# Side-chain changes at the interface of a nanobody with ribosomal protein eS17

The starting design was a 116-residue nanobody (VHH), modelled with all three complementarity-determining regions (CDRs) against its target, small ribosomal subunit protein eS17. Both chains are numbered sequentially, without an antibody numbering scheme.

Target sequence: MGRIKTQLVKRIALKLMRMDSDRFKKDFSENKKILAEVSEINSKKLRNIIAGYLTRLVRQQEVSK

Starting design: EVQLVESGGGLVQAGGSLGLSCSASGLIVRYKDMGWYRQAPGKQREFVARITMEGSINYADTVKGRFTISRDNAKNTVYLQMNSLKPEDTAVYYCSSTFFGLNEYWGQGTLVTVSS

Computed backbone of the complex, before any changes:
Amino acid sequence: MGRIKTQLVKRIALKLMRMDSDRFKKDFSENKKILAEVSEINSKKLRNIIAGYLTRLVRQQEVSK
Amino acid sequence: EVQLVESGGGLVQAGGSLGLSCSASGLIVRYKDMGWYRQAPGKQREFVARITMEGSINYADTVKGRFTISRDNAKNTVYLQMNSLKPEDTAVYYCSSTFFGLNEYWGQGTLVTVSS
């Protein structure tokens, strides 16, 4: 159950980054707001987890650039 | 508030064509998997077509080759072009939206009637 939810979080974050990588920032608070705008997820906890993973991906992407 | 509004339904002769639109408000079509379903009188709702946020498309076998789903992210709208219509295509057509299966929104439907 927890592993499936974690894989869902990764799948969502990776797909959003692939579609719109320039929209997400290195800042967690900004990414929370952006995620709320593009999704209709009811769970605040799930949104925060996804935003955290997005933030990590953006920081990793900057190292590669 | 989320709204999906279907339009374009009507009466058409068998062999004809009809284009449906689904206009969205309160959600951004670009980040959604969008779909069309239909329900004929006395029957269960059935899948017609789906377009994912990445642009992958799937059709029900009964409509493949005749129907085309597309989306216009700038207009926040999804379309269903229906060609070579048959009386069995008569149904109320519903637009649907989901974000990774975590939520689901539906329009109120538009009636399509295909006469012989």

The nanobody's CDR1 reached the target around Met19, Arg23 and Val38, while CDR2 lay against helical Lys15 and Met19. CDR3 covered the target's Ile12, Lys15 and Leu46 and the loop from Ser39 to Ile41. All structures and binding effects described here were computed, not measured, and however plausible, they remain predictions. Each variant was built on, and compared with, the best design so far, termed the current lead.

## The helix bearing Lys15 and Met19

The CDR2 variant p.Met53Ile + p.Glu54Asp was predicted to bind better than the starting design. Like methionine, Ile53 packed against the target's Lys15 and Met19, and Asp54 preserved the packing and salt bridge with Lys15. The unchanged contacts did not explain the gain, although shorter, less flexible side chains may cost less to order. Both mutations were carried forward in the current lead.

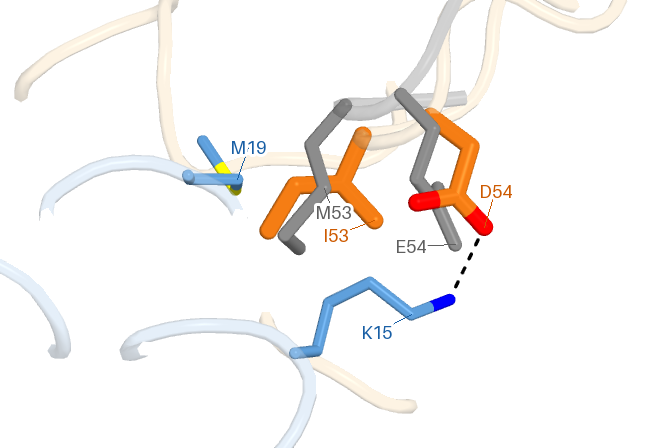
The p.Met53Ile + p.Glu54Asp variant, with old side chains in gray, new ones in orange and the target's Lys15 and Met19 in blue. Only one of the repeated predictions is pictured each time, with dashes for its possible hydrogen bonds; a bond that most other predictions lack is treated as absent in the text.

Predicted affinity fell sharply with p.Tyr31His + p.Ile53Lys, which could not be placed reliably on the target. Tyr31, in CDR1, had lain against the target's Leu16, Met19 and Val38 and hydrogen-bonded to Asp20 and Arg23. Histidine may have been too short to do both, and Lys53 would have brought a positive charge near the target's Lys15.

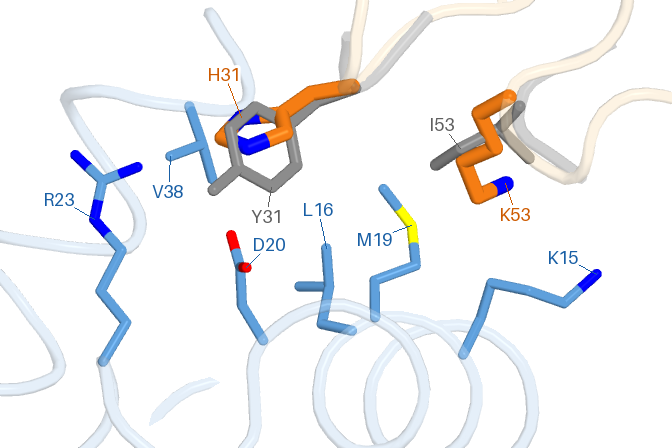
The p.Tyr31His + p.Ile53Lys variant laid onto the earlier pose, near target residues Lys15, Met19, Asp20 and Arg23.

The combination p.Ile53Tyr + p.Asp54Ser was a poorer predicted binder. Tyr53 still met the target's Lys15 and Met19, but Ser54 made no consistent contact, and the nanobody's Arg30 stopped packing on Met19. New contacts from CDR3 to the target's Ile12 and Glu40 did not compensate. The missing salt bridge was a plausible cause, though it was not tested alone.

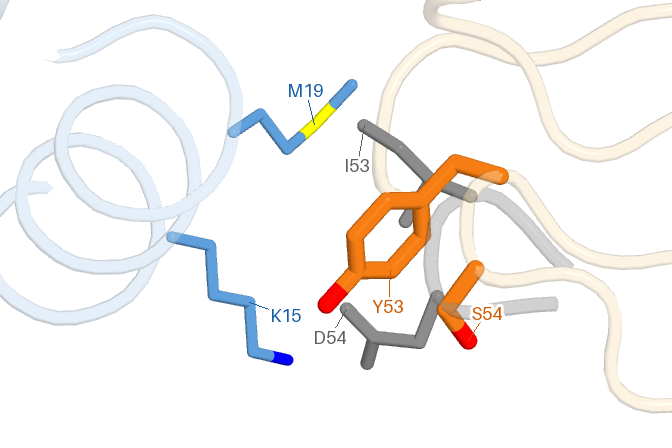
The p.Ile53Tyr + p.Asp54Ser variant beside the target's Lys15 and Met19.

## CDR3 and the neighbouring loops

In CDR3, p.Leu102Val + p.Asn103Val was predicted to diminish binding greatly, leaving the orientation uncertain. Leu102 had rested on the target's Ile41 and Leu46, and Asn103 had hydrogen-bonded to the backbone of Ser39 and Glu40. Valine has less reach than leucine and no polar group to replace the amide, so either mutation could have been responsible.

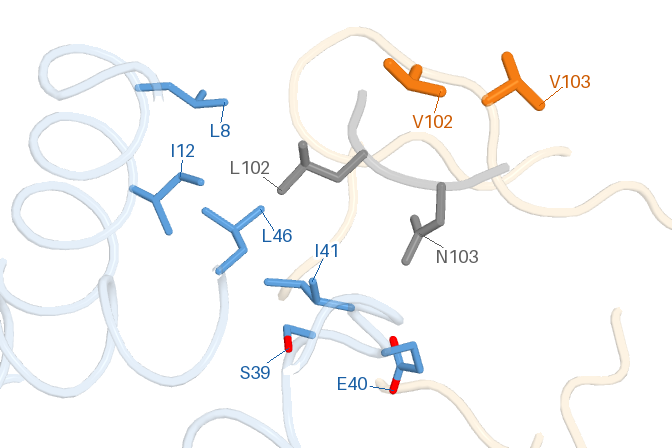
The p.Leu102Val + p.Asn103Val variant laid onto the earlier pose, with target residues Ser39, Glu40, Ile41 and Leu46.

With p.Tyr31Phe in CDR1, predicted affinity was lower. The ring still packed against the target's Leu16, Met19 and Val38, and now Arg23, but the hydrogen bonds to Asp20 and Arg23 disappeared. Because only a hydroxyl had been removed, the result suggested that these bonds added something that packing could not supply.

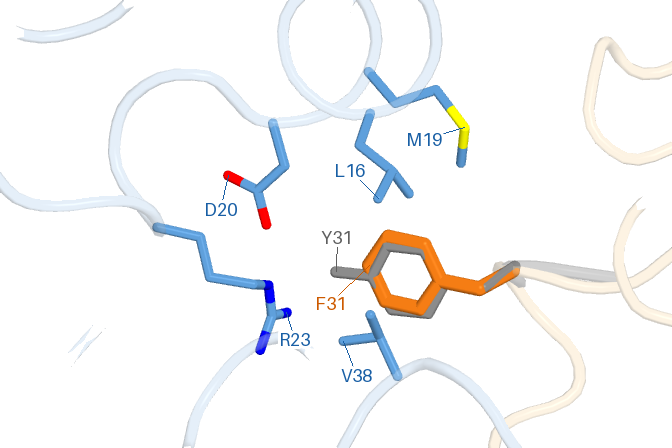
The p.Tyr31Phe mutation among the target's Leu16, Met19, Asp20, Arg23 and Val38.

The CDR2 mutation p.Ser56Arg left predicted affinity essentially unchanged and was not retained. Neither serine nor arginine engaged the target consistently, so the added length and charge apparently found no partner.

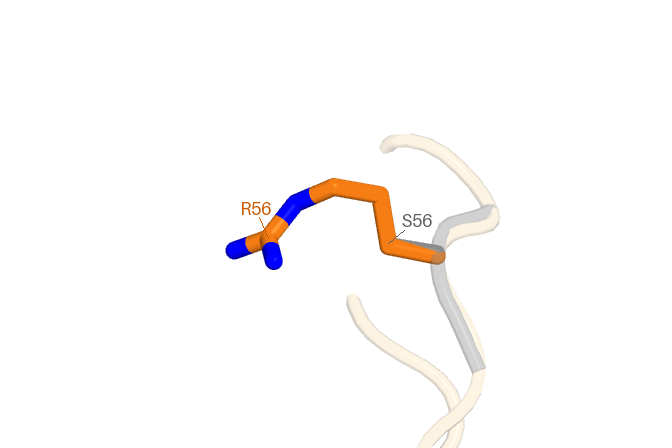
The p.Ser56Arg mutation, with no target residue near enough to be drawn.

The variant p.Ile53Met + p.Phe100Met was predicted to bind far worse. Met53 restored the original CDR2 residue against the target's Lys15 and Met19, while Met100 in CDR3 touched Ile12 and Lys15 as phenylalanine had. The nanobody's Leu102 lost contact with Leu46. These modest differences hardly explained so large a fall, although a flexible chain may cover the helix less well than a flat ring.

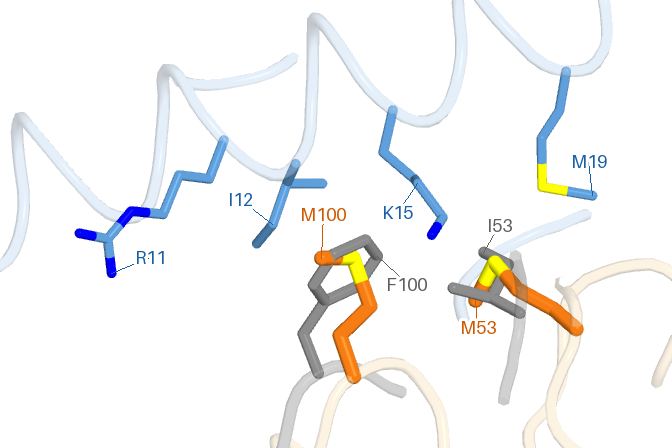
The p.Ile53Met + p.Phe100Met variant with the target's Arg11, Ile12, Lys15 and Met19.

Predicted affinity also fell steeply for p.Phe99Tyr, and no dependable complex emerged. Phe99, in CDR3, had sat against the target's Ile12, Ser39 and Ile41. The added hydroxyl probably lacked either room or a hydrogen-bonding partner in this largely nonpolar site.

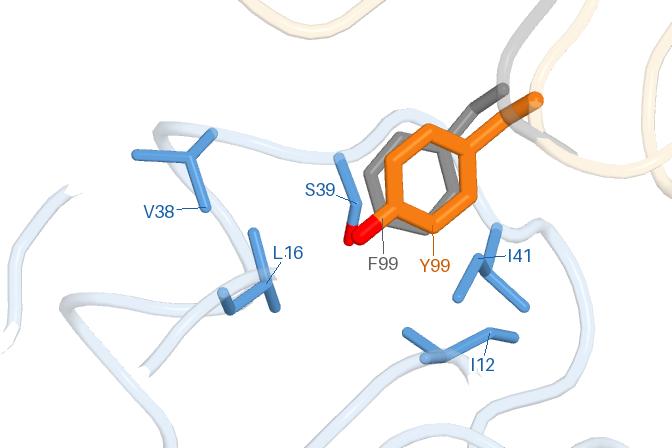
The p.Phe99Tyr mutation near the target's Ile12, Leu16, Val38, Ser39 and Ile41.

## The segment from Val38 to Ile41

The CDR1 mutation p.Lys32His was predicted to boost binding, and this variant became the current lead. Lysine had formed a salt bridge with the target's Glu40 and a hydrogen bond to the Val38 backbone, whereas histidine packed against and hydrogen-bonded to Ser39. The nanobody's Ile28 gained packing on Glu37 and a backbone-to-backbone hydrogen bond with Val38, and framework Val2 reached Glu40.

The compact ring seemed to let CDR1 settle closer to the target. This apparently outweighed losing the salt bridge, along with the packing of Asp54 on the target's Lys15 and of Leu102 on its Ile41.

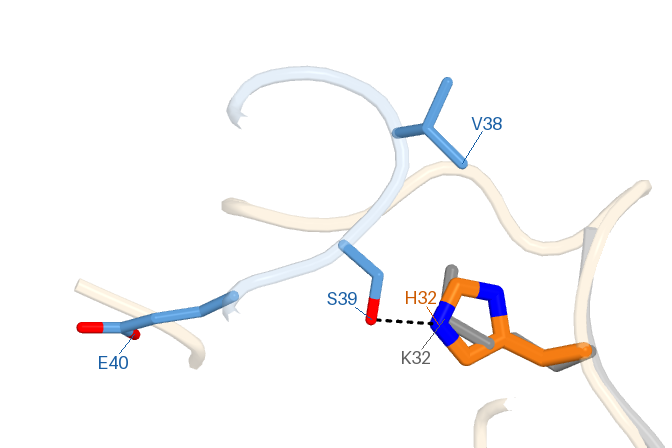
The p.Lys32His mutation beside the target's Val38, Ser39 and Glu40.

The variant p.Phe99Leu was a much poorer predicted binder, with no well-defined position on the target. In the current lead, Phe99 contacted the target's Ile12, Leu16, Val38, Ser39 and Ile41. Leucine is also hydrophobic, but presumably could not fill this space as the ring did. Together with the tyrosine result, this pointed to a strict requirement for shape.

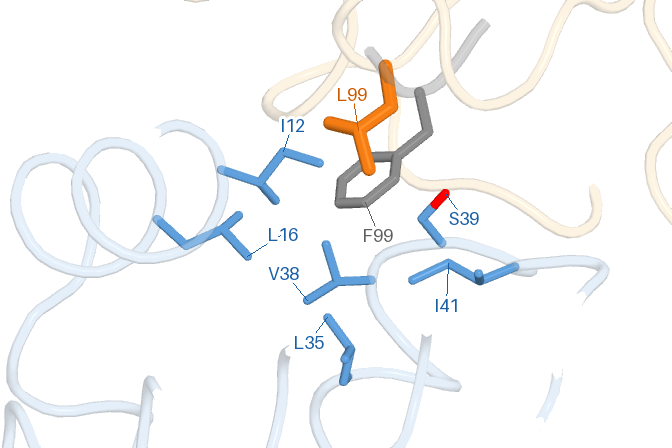
The p.Phe99Leu mutation among the target's Ile12, Leu16, Leu35, Val38, Ser39 and Ile41.

At the end of CDR3, p.Tyr105His gave a much lower predicted affinity. Tyrosine had hydrogen-bonded to the backbone of the target's Glu40, whereas histidine bonded to and packed against its side chain. The nanobody's His32 and Phe99 also gained contacts with Glu40, and Asp54 regained packing on Lys15. However, the Val2 and Ile28 contacts that had accompanied p.Lys32His vanished, suggesting that the new interactions came at the cost of a better overall fit.

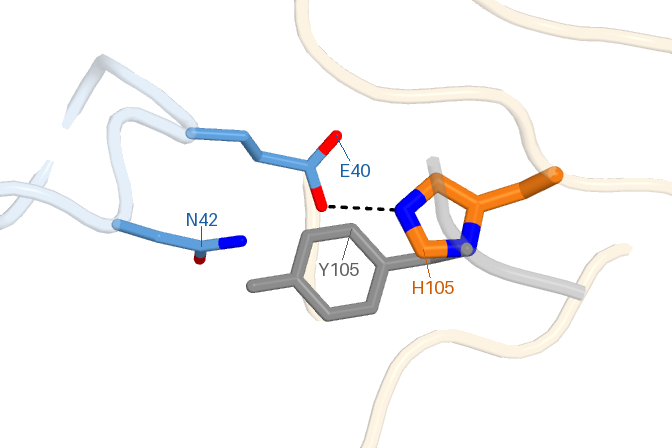
The p.Tyr105His mutation near the target's Glu40 and Asn42.

The CDR3 pair p.Phe99Val + p.Asn103Thr was predicted to bind much worse, and its placement was unreliable. Valine probably left much of the phenylalanine site empty. Threonine, though polar, may have been too short to reproduce the hydrogen bonds from Asn103 to the target's Ser39 and the Glu40 backbone.

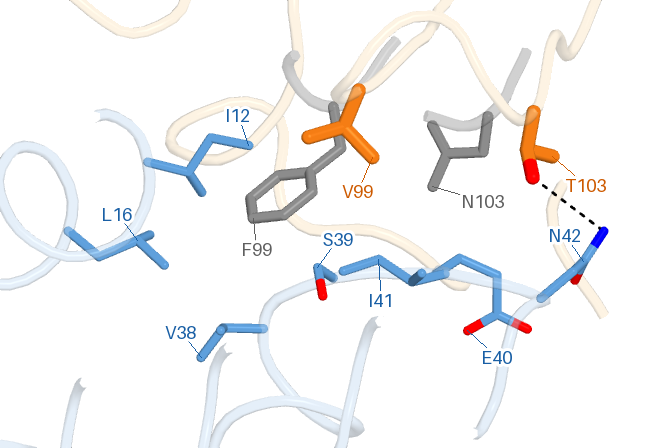
The p.Phe99Val + p.Asn103Thr variant with target residues including Ile12, Leu16, Ser39, Glu40 and Ile41.

## The hydrophobic surface and its polar edges

For p.Tyr31Ile + p.Phe100Tyr, predicted affinity fell substantially and the model did not settle on a trustworthy arrangement. Isoleucine could not supply Tyr31's hydrogen bonds to the target's Asp20 and Arg23, and Tyr100 added a hydroxyl to a ring that had packed against Ile12 and Lys15. Their separate effects could not be resolved.

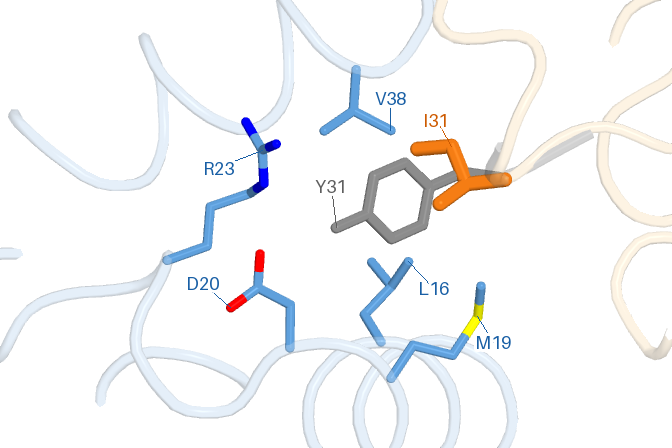
The p.Tyr31Ile mutation, with the variant laid onto the earlier pose, near the target's Leu16, Met19, Asp20, Arg23 and Val38.

The variant p.Ile53Trp + p.Leu102Tyr was likewise a far poorer predicted binder, without a credible docked structure. Ile53 had covered the target's Lys15 and Met19, and Leu102 its Ile12 and Leu46. Large aromatic rings may have crowded either site.

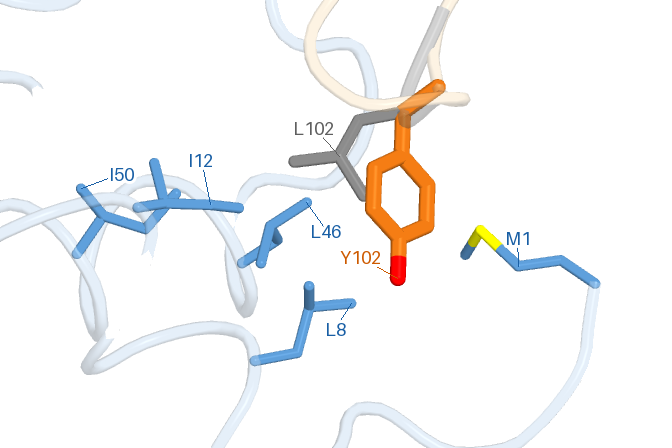
The p.Leu102Tyr mutation near the target's Leu8, Ile12, Leu46 and Ile50.

Combining p.Phe99Thr + p.Tyr105Gln was predicted to diminish binding severely, and the nanobody's position became uncertain. Threonine put a small polar group where a ring had met the target's Ile12, Leu16, Val38 and Ile41. Glutamine replaced the tyrosine that bonded to the Glu40 backbone. Since other single mutations at both positions had been costly, both changes may have contributed.

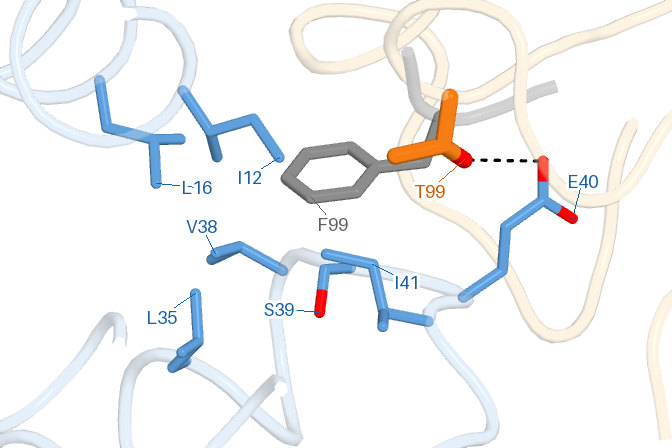
The p.Phe99Thr mutation among target residues including Ile12, Leu16, Val38 and Ile41.

Predicted affinity was far lower with p.Phe100Gly, for which no convincing binding mode was found. Glycine removed the ring that had covered the target's Ile12 and the Lys15 side chain, and may also have loosened CDR3. As a single mutation, it indicated that position 100 mattered in its own right.

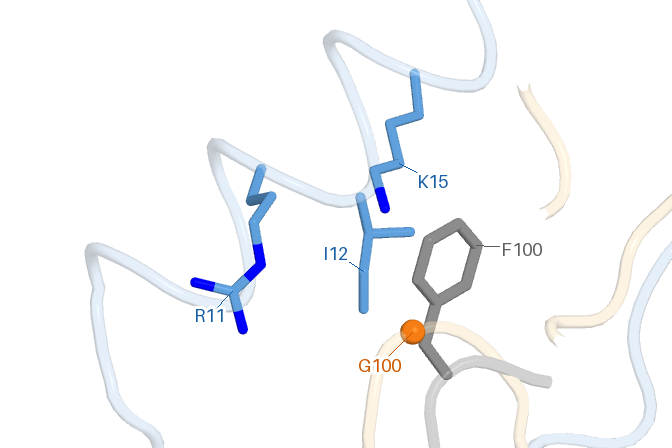
The p.Phe100Gly mutation opposite the target's Arg11, Ile12 and Lys15.

The conservative mutation p.Leu102Met was predicted to bind worse. Methionine kept contact with the target's Leu46 but not Ile12. Elsewhere in CDR3, Phe99 lost its packing on Leu16, and Asn103 and Tyr105 lost their hydrogen bonds to Ser39 and the Glu40 backbone, respectively. Leucine's particular shape may therefore have helped to seat the whole loop.

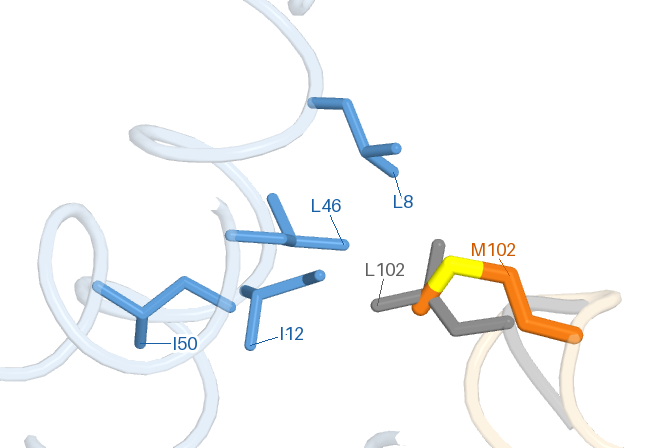
The p.Leu102Met mutation with the target's Leu8, Ile12, Leu46 and Ile50.

With p.Tyr31Leu + p.Ile53Gln, predicted affinity fell heavily and the complex could not be modelled with confidence. Leucine offered no hydrogen bonds to the target's Asp20 and Arg23, while glutamine put a polar amide where isoleucine had met Lys15 and Met19. Either could have disturbed the packing around Met19, which both positions shared.

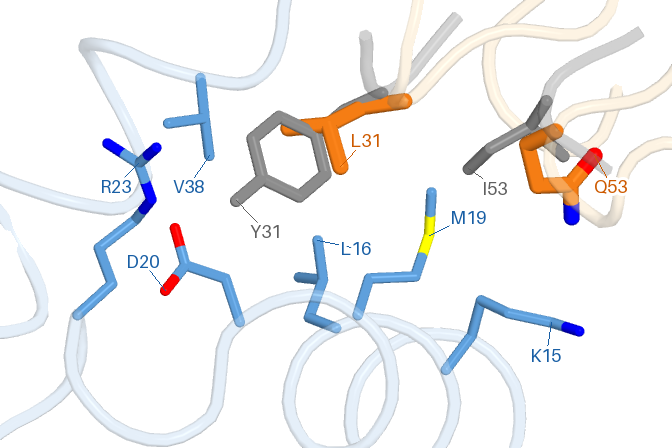
The p.Tyr31Leu + p.Ile53Gln variant near the target's Lys15, Leu16, Met19, Asp20, Arg23 and Val38.

The CDR3 mutation p.Asn103Trp produced a much poorer predicted binder. Tryptophan kept a hydrogen bond to the target's Ser39 and packed against Ile41 and Leu46, but lost the bond to the Glu40 backbone. Glu40 exchanged its packing with the nanobody's Val2 for hydrogen bonds to the backbone of Glu1, Val2 and Gly26. Meanwhile, Phe99 lost contact with the target's Leu16 and Ile41, suggesting that the bulky indole had displaced a more valuable interaction.

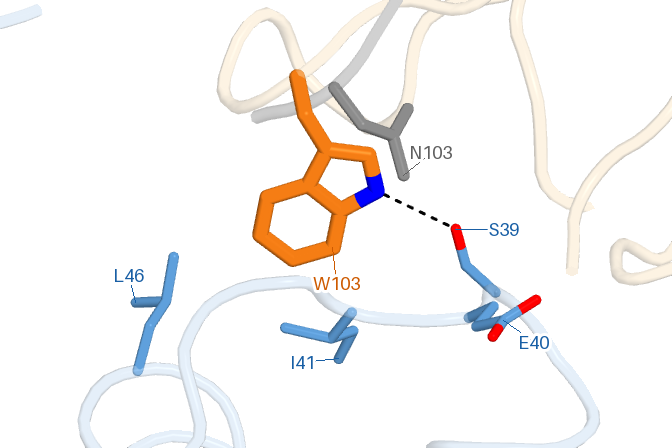
The p.Asn103Trp mutation beside the target's Ser39, Glu40, Ile41 and Leu46.

## The assembled interface

The best design overall carried p.Lys32His + p.Met53Ile + p.Glu54Asp. It was predicted to bind far better than the starting design, and its interface was modelled with moderate confidence.

Final design: EVQLVESGGGLVQAGGSLGLSCSASGLIVRYHDMGWYRQAPGKQREFVARITIDGSINYADTVKGRFTISRDNAKNTVYLQMNSLKPEDTAVYYCSSTFFGLNEYWGQGTLVTVSS

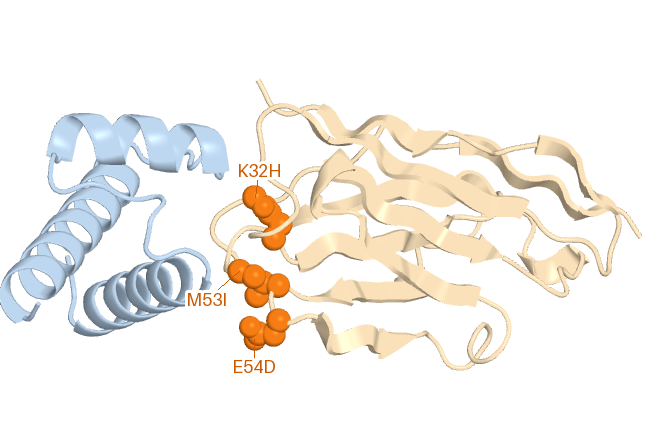
The final complex, with the target in pale blue, the nanobody in pale orange and the side chains that differ from the start as orange spheres.

The predictions favored a closely fitted hydrophobic centre in CDR3. This comprised phenylalanine at 99 among the target's Ile12, Leu16, Val38 and Ile41, phenylalanine at 100 over Ile12 and Lys15, and leucine at 102 between Ile12 and Leu46.

Around this centre, they favored Tyr31, with its ring on the target's Leu16 and Met19 and its hydroxyl at Asp20 and Arg23. His32, Asn103 and Tyr105 supplied hydrogen bonds to the target's Ser39 and the Glu40 backbone. In CDR2, a compact hydrophobic residue and a short acid, Ile53 and Asp54, suited Met19 and Lys15, though they were only shown to help as a pair.

The changes to avoid, by these predictions, were shrinking the ring at 99 or 100, adding a hydroxyl at 99, removing the one at 31, and adding bulk at 103. New contacts at the edge of the interface were a poor trade when they disturbed the packing of Phe99 or the pairing of CDR1 with the target's backbone.